User: The target is the flagellar assembly protein FliH/type III secretion system HrpE domain-containing protein from Exiguobacterium.

Target sequence: MISLSNVIKRQVVFDRTQRTIFHQTETEPVIETEPLVSYEEMMREGQAQLNQQQLLIEQQEQTRQAALEQERIRVLEEARQQGYEAGFQAGQQAGRIQFEQRIEETNQFSNRLEQMYAERIILMEDEMCALALQLTHQFLEQLHDTDEEALYQTIQQLILQFRDREKLIVYTSAEDFERVVLLDERLQTILGGSATISLRIDPELAARDFRIDSENGAITGGLSIGYQRLMEQLNEVVRDV

Starting minibinder sequence: SSERRKQFIKTIGELLEQQGIIQNKKQTREFLDDAQELVDQNTKTPEEVKDDMREGIREQREAL

Predicted starting complex, target first:
């Protein structure tokens, strides 16, 4: 309305160029007849524009709410997926750490068992050696009254390590001398009678020990040498028990 | 090993034979009697080991 009134007045104001020449006043006697009908139409159009404007606002609000709901769903799905992956990775790592710890514990236990077994084997070797020594000592003490034949054979085995035609000196302990003297005739025949054998006492020899001297060397034998050899051989045997 | 435990006393007897200390069956029997006594009196050796040694002694006695 203002623009039409302004157009008529504008034709008067701006009519320095146009004036009322271009029909603005004359064109609109209908304006007065039409104001009643036009006034009701203008009020209905105003209300219709308000209703339309309100519907547009409501549609924009519904579109905005739908967009917010879609974003809410998208954010929740992303959070759900991120939570699932974090939980899966954490579970895998926790499981891996637990298995690694179990493996290390098992290896440490196995190592300890191996150490305990080795320590037990060493202790058994010491006890077996002690038992072998006890057995040897006890048996030899019970042979105090050794058969003359046993003395002869012990000395014979030592003499047979020498070559024929040697001069041999057989040293005995003081304890054994009288018994070995009784064997003198037999000892002279061991190397076919070609060796000269003399009997002497060595006060440093223990019972059942003998030394045979010749020009070319000496051999020691008997009980003490047997003990030393027994200990050396027992260390080899006992280690396999 | 159980077999070596059974042979332990026999090995000692064989070494004594090699040195000429055991020379006849009487001396072998006396050696086995001493071995039996010492095995039975031993308190530091496990019974399983001693049982193996006792079996070895029995086998040697039967072979005499």
């Amino acid at each position: 309305m203002i623009s039409l009134s302004n157009v008529i007045k504008r034709q008067v104001v701006f009519d320095r160029t146009q004036r009322t020449i271009f029909h603005q006043t004359e064109t609109e006697p209908v304006i007065e007849t039409e104001p009643l009908v036009s006034y009701e139409e203008m009020m209905r159009e105003g209300q219709a524009q308000l209703n339309q404007q309100q519907l547009l606002i409501e549609q924009q609000e519904q579109t905005r709410q739908a967009a917010l709901e879609q974003e809410r769903i998208r954010v929740l799905e992303e959070a759900r997926q991120q939570g699932y992956e974090a939980g899966f990775q954490a579970g895998q790592q926790a499981g891996r750490i637990q298995f690694e710890q179990r493996i290390e514990e098992t290896n440490q236990f196995s190592n300890r068992l191996e150490q305990m077994y080795a320590e037990r084997i060493i202790l058994m070797e010491d006890e077996m050696c002690a038992l072998a020594l006890q057995l040897t000592h006890q048996f030899l003490e019970q042979l105090h009254d050794t058969d003359e034949e046993a003395l002869y054979q012990t000395i014979q085995q030592l003499i047979l390590q020498f070559r024929d035609r040697e001069k041999l000196i057989v040293y005995t302990s003081a304890e054994d001398f009288e018994r070995v003297v009784l064997l003198d005739e037999r000892l002279q025949t061991i190397l076919g009678g070609s060796a000269t054998i003399s009997l002497r006492i060595d006060p440093e020899l223990a019972a059942r020990d003998f030394r045979i001297d010749s020009e070319n060397g000496a051999i020691t034998g008997g009980l003490s040498i047997g003990y030393q050899r027994l200990m050396e051989q027992l260390n080899e045997v006992v280690r396999d028990v | 090993s159980s077999e070596r435990r059974k042979q332990f006393i026999k090995t000692i007897g064989e070494l004594l034979e090699q040195q000429g200390i055991i020379q006849n069956k009487k001396q072998t029997r006396e050696f086995l009697d001493d071995a039996q006594e010492l095995v039975d009196q031993n308190t530091k050796t496990p019974e399983e080991v001693k049982d193996d040694m006792r079996e070895g002694i029995r086998e040697q006695r039967e072979a005499l």

Advisor: All structures and binding changes discussed here are computed predictions, not experimental observations.

User: Binder L16, in helix 1, only grazes target T136 and F139. Would the L16V variant lose grip on the target?

Advisor: Yes, its grip is predicted to loosen, so the starting design stays as the baseline. The variant has no reliable bound structure, which leaves the cause uncertain, though valine is shorter and less suited to a helix.

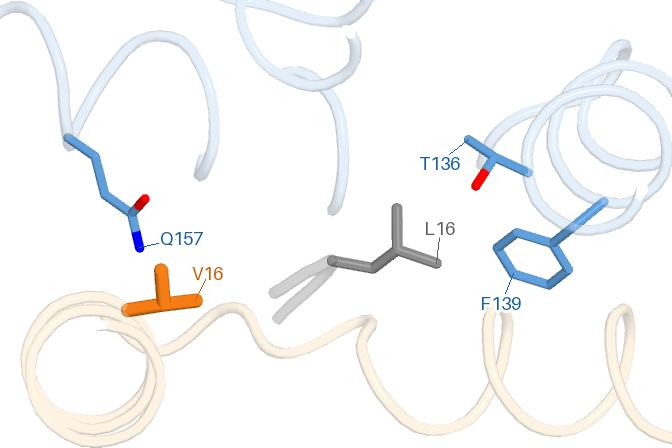
L16V overlaid on the baseline pose near target T136, F139 and Q157, with the old side chain gray, the new one orange and target residues blue. The close-ups each come from a single predicted structure, whose polar contacts are dashed; the discussion ignores those that don't recur across predictions.

User: Binder D34, in helix 2, hydrogen-bonds to target Q142. Does the binder attach better after D34L?

Advisor: Yes, it is predicted to attach better, and D34L enters the baseline. Leucine rests against target L135, Q138 and F139, while binder L16 settles onto F139. This largely hydrophobic patch probably suits a nonpolar side chain better than a charged one.

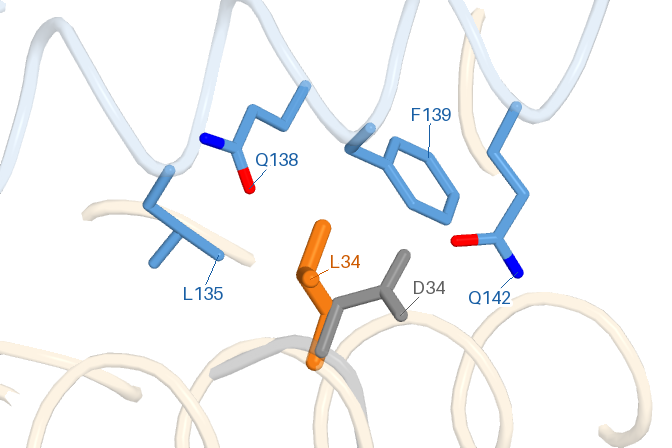
D34L beside target L135, Q138, F139 and Q142.

User: Binder I22, in the loop after helix 1, lies against target F139. Does I22V cost any binding?

Advisor: No, predicted binding holds about level, and the baseline keeps I22. Valine still reaches target F139, suggesting that isoleucine's extra methyl group adds little.

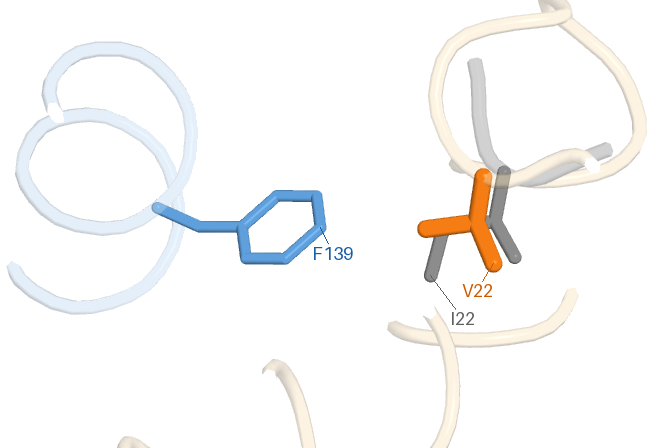
I22V next to target F139.

User: Binder L15, in helix 1, contacts target Q233 and L234. Briefly, what does L15T do to binding?

Advisor: It has little predicted effect, so L15 stays. Threonine touches target L230 and Q233 and hydrogen-bonds to the latter, which may offset its smaller hydrophobic surface.

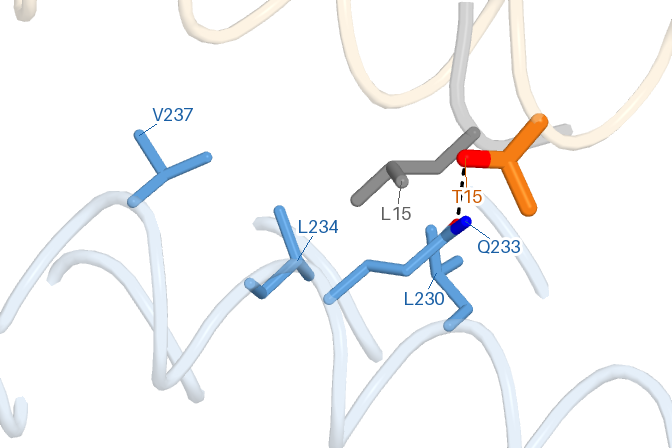
L15T among target L230, Q233, L234 and V237.

User: Binder L38, in helix 2, sits against target Q134, L135 and Q138. Would L38Y weaken the grip?

Advisor: Yes, the modelled grip weakens, and L38 is retained. The variant cannot be placed on the target with confidence, so contacts offer no explanation. Tyrosine may simply be too bulky here.

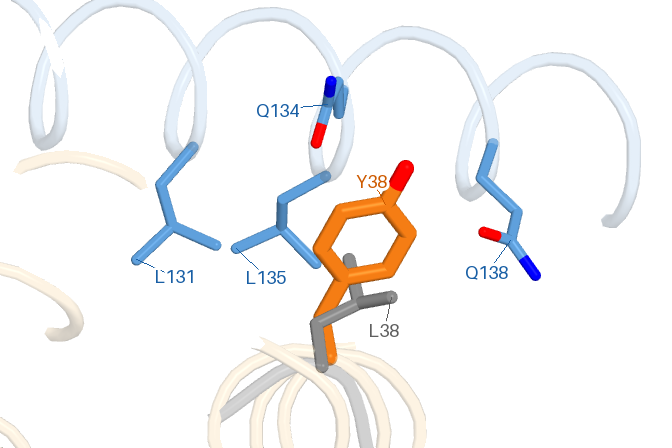
L38Y with target L131, Q134, L135 and Q138.

User: Binder R5, in helix 1, brushes target M124, and binder E30, in helix 2, skims target F139 and Q142. Does R5H/E30M attach better?

Advisor: Yes, it is predicted to attach far better, and both substitutions join D34L in the baseline. Histidine meets target M128, and methionine lies across target F139, Q142 and L143. Binder R4 also gains a hydrogen bond to the backbone of target V238, while binder F8 and I21 reach target L131 and L230, respectively. Removing charges beside hydrophobic surfaces plausibly helps, but neither substitution can be credited alone.

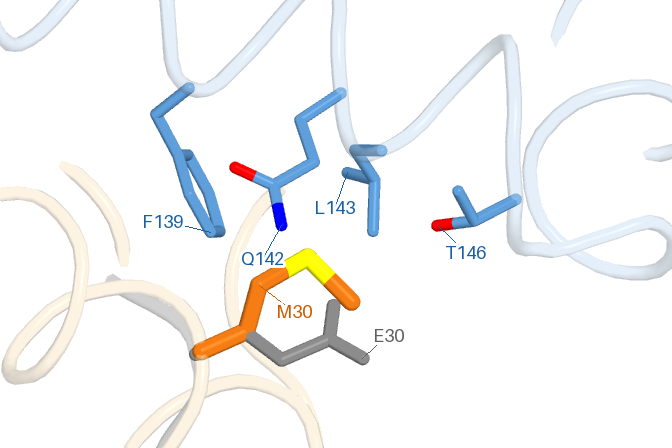
E30M, from R5H/E30M, beside target F139, Q142, L143 and T146.

User: Binder F31, in helix 2, presses against target L135 and F139. Does F31L cost us anything?

Advisor: Yes, much of the predicted binding is lost, so F31 stays. Leucine touches the same residues, but binder F8, I21 and L34 lose target L131, L230 and L135, respectively, although L34 picks up target Q142. The aromatic ring may support the packing around it.

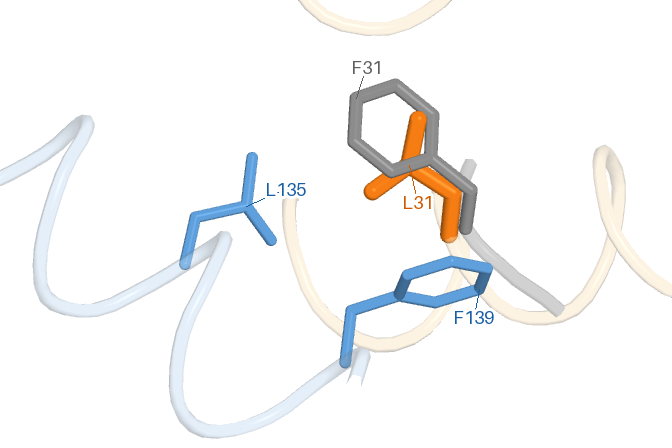
F31L against target L135 and F139.

User: Binder M30 spans target F139, Q142 and L143. In brief, M30R and binding?

Advisor: It greatly impairs predicted binding, and the baseline keeps M30. Arginine trades that packing for a hydrogen bond to target T146, and binder F8 loses target L131. Since glutamate also made little contact here, the patch seems to prefer a nonpolar chain to either charge.

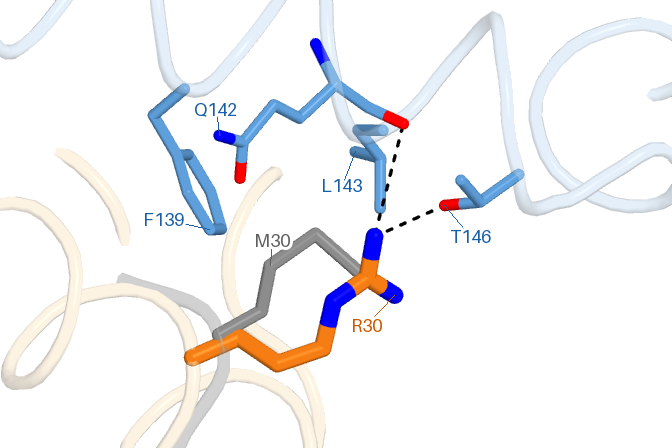
M30R near target F139, Q142, L143 and T146.

User: Binder R4, in helix 1, hydrogen-bonds to the backbone of target V238, and binder L34 contacts target L135, Q138 and F139. Would R4H/L34I lose grip?

Advisor: Yes, its grip is expected to loosen sharply, and neither substitution is kept. No dependable bound arrangement emerges. Histidine's shorter reach or isoleucine's branching near the backbone could be responsible, but their effects cannot be separated.

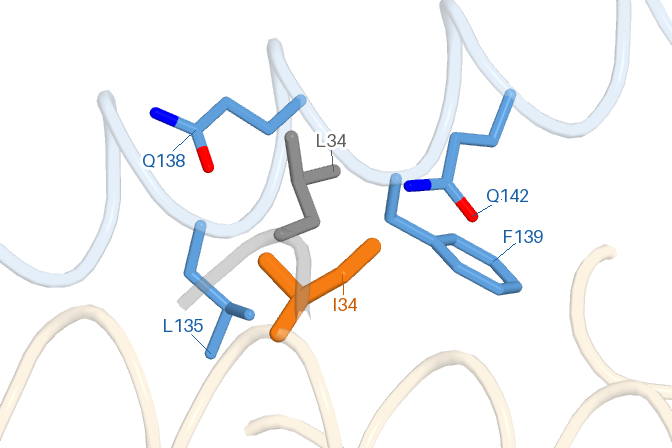
L34I, from R4H/L34I, with target L135, Q138, F139 and Q142.

User: Binder Q60, in helix 3, has no lasting contact with the target. Does Q60G improve attachment?

Advisor: No, the binder is predicted to attach far less well, so Q60 remains. The variant's position on the target is uncertain. Glycine tends to destabilize helices, so the damage may be to the binder's own fold.

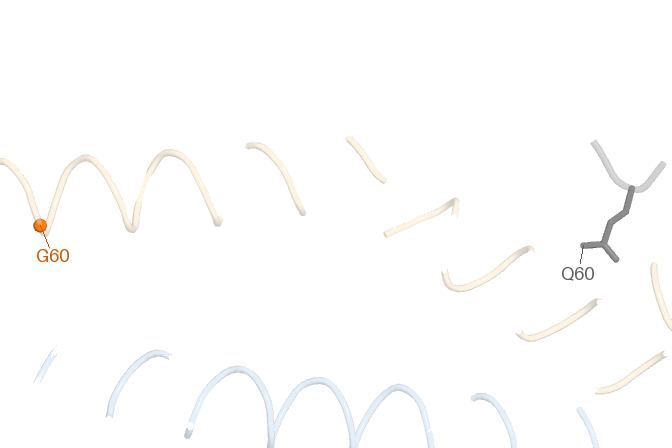
Q60G overlaid on the baseline pose, with no target residue close enough to draw.

User: Binder Q27, in helix 2, touches target L143 and hydrogen-bonds to target D147. Is there a cost to Q27M?

Advisor: Yes, the computed loss of binding is large, and Q27 stays. There is no trustworthy pose to inspect, but methionine cannot donate glutamine's hydrogen bond, which may account for part of the loss.

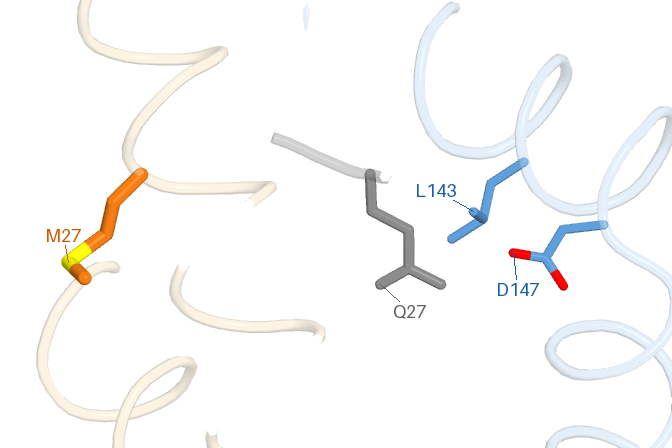
Q27M overlaid on the baseline pose near target L143 and D147.

User: In the binder's loops, I21 contacts target F139, L140 and L230, and K44 rests on target E127. Briefly, I21M/K44H and binding?

Advisor: Essentially no effect is predicted, so the baseline is unchanged. Methionine meets target L140, G226 and L230, histidine keeps the contact with target E127, and binder R4 loses its hydrogen bond to target V238. Both substitutions may be tolerated, or their effects may cancel.

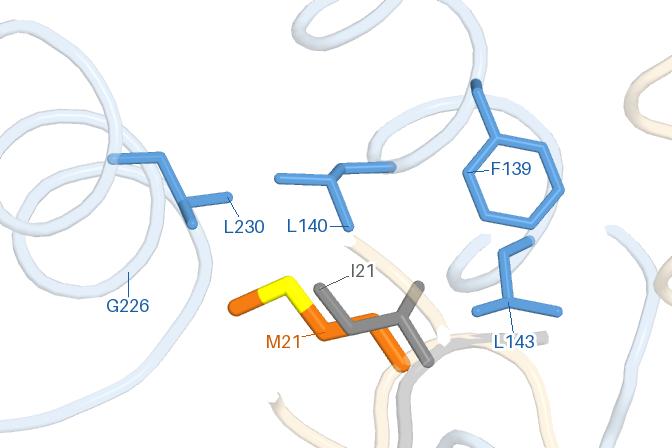
I21M, from I21M/K44H, among target F139, L140, L143, G226 and L230.

User: Returning to binder F31, against target L135 and F139, would F31V loosen the grip?

Advisor: Yes, the predicted grip is far looser, and F31 is kept. Valine retains both partners, and binder Q27 and L34 gain target F139 and Q142, respectively. However, binder F8 loses target L131, I21 loses target L230, and M30 loses target L143. As with leucine, a smaller side chain seems unable to keep its neighbors properly seated.

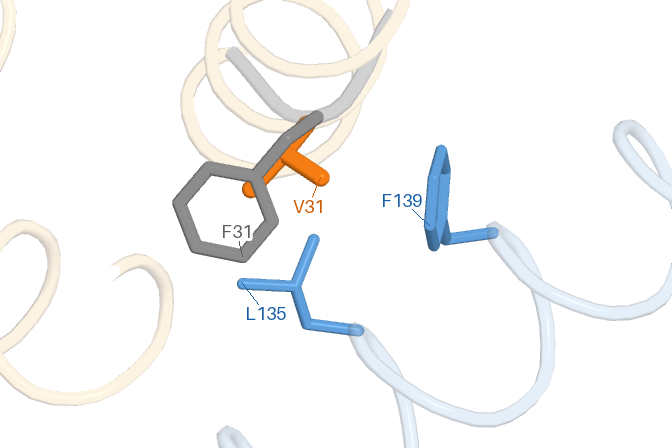
F31V beside target L135 and F139.

User: Binder I22 still leans on target F139. Does the I22L variant attach better?

Advisor: No, it is expected to attach less well, so I22 stays. Leucine also touches target F139, but binder I21 loses target L230. Since valine was tolerated on an earlier baseline, this loop position may prefer the branching near the backbone that valine and isoleucine share.

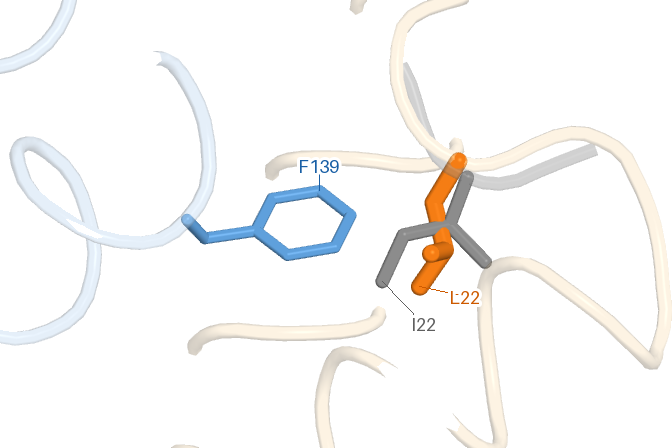
I22L against target F139.

User: Binder L16 now rests on target F139. Does L16M cost any binding?

Advisor: Yes, predicted binding falls steeply, and L16 remains. Methionine reaches target T136, F139 and L230, and binder Q23 gains contact with target Q153. Yet binder F8 loses target L131 and V238, and binder Q19 loses target L230. The longer chain may displace helix 1, and with valine also faring worse, leucine's particular shape appears to matter.

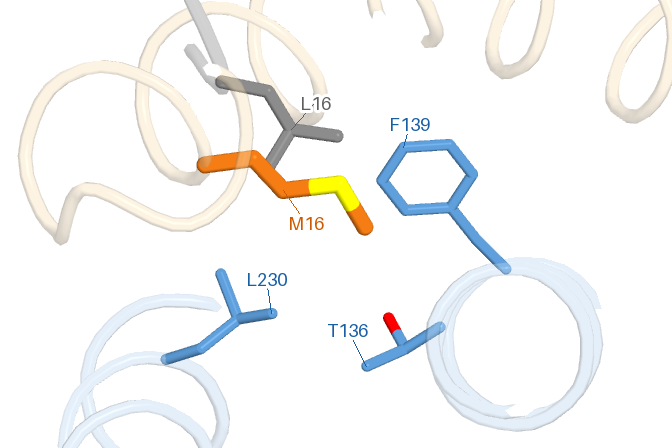
L16M with target T136, F139 and L230.

User: Binder I21 sits among target F139, L140 and L230. In short, how does I21Y affect binding?

Advisor: It improves predicted binding, and I21Y joins the baseline. Tyrosine contacts target L140, L143 and L230, and binder L15 gains target L230. The broad ring may fill this hydrophobic space better than isoleucine or the methionine in I21M/K44H.

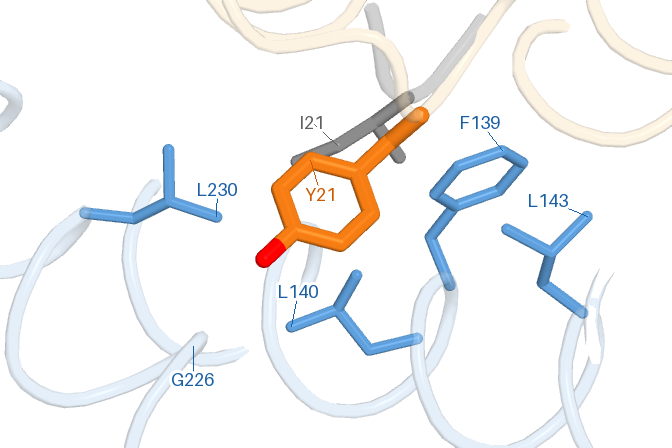
I21Y among target F139, L140, L143, G226 and L230.

User: Binder Q27 still touches target L143 and hydrogen-bonds to target D147. Would the Q27R variant lose grip?

Advisor: Yes, its modelled grip loosens greatly, so Q27 is retained. Arginine contacts target L143 and A150, forms a salt bridge with target D147 and hydrogen-bonds to target Q153. Elsewhere, binder L34 trades target L135 for Q142, and binder R4 and K44 lose target V241 and E127, respectively. Accommodating arginine may shift the whole binder, outweighing the attractive local contacts.

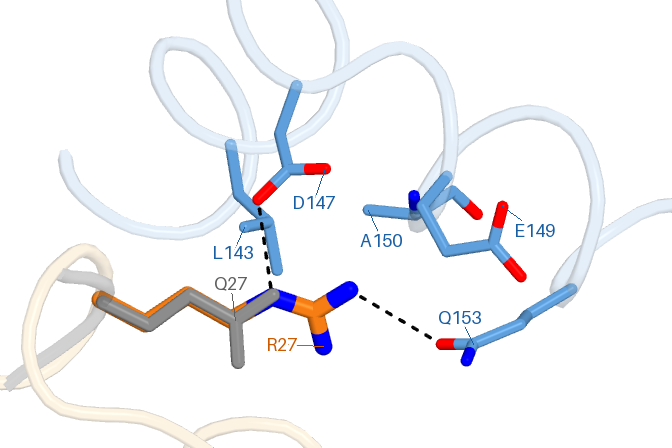
Q27R near target L143, D147, E149, A150 and Q153.

User: Binder L15 now lies along target L230, Q233 and L234. Does the binder attach better after L15M?

Advisor: No, it is predicted to attach about as before, and L15 stays. Methionine keeps the same partners, while binder Q19 gains a hydrogen bond to target Q233. Together with L15T, this suggests a tolerant position.

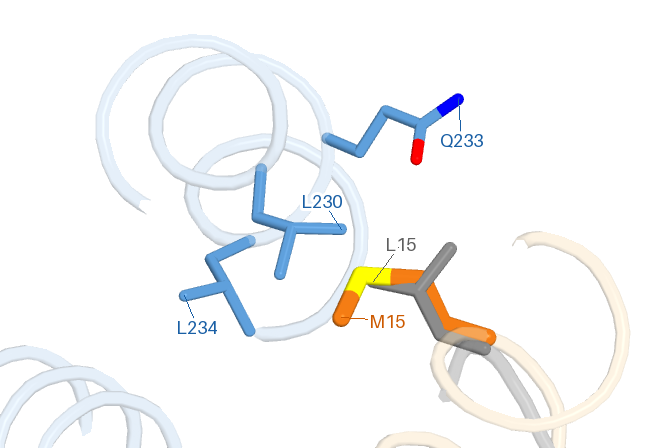
L15M beside target L230, Q233 and L234.

User: Which design ranks best overall?

Advisor: The R5H/I21Y/E30M/D34L variant, which has a confidently modelled interface and is predicted to bind far better than the start.

Its sequence is: SSERHKQFIKTIGELLEQQGYIQNKKQTRMFLDLAQELVDQNTKTPEEVKDDMREGIREQREAL

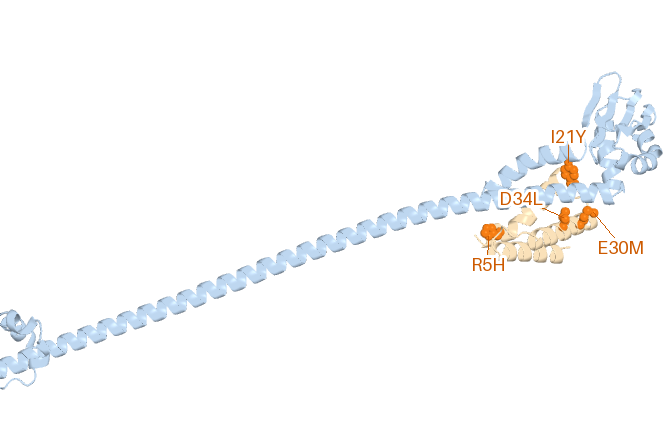
The whole final complex, with the target pale blue, the binder pale orange and the R5H/I21Y/E30M/D34L side chains as orange spheres.

User: What does this target want from a binder?

Advisor: The predictions favor closely fitted hydrophobic coverage of target L135, F139, L140 and L143. The binder supplies it through aromatic rings at Y21 and F31, a flexible nonpolar chain at M30, leucines at L16, L34 and L38, and isoleucine or valine at position 22. At the edge, they favor a neutral hydrogen-bond donor, binder Q27, facing target D147.

Binder H5, F8, I12 and M53 extend the interface over the target surface around M128, L131 and A132, though no variant isolates their contributions. Binder L15, facing target L230, Q233 and L234, accepts threonine or methionine.

The predictions disfavor arginine at binder position 30 and aspartate at 34, smaller side chains at 31, tyrosine at 38, leucine at 22, and glycine at 60, even though that position lies away from the target. They also disfavor the replacements tried for binder L16 and Q27, where a side chain can gain local contacts while the rest of the interface loses them.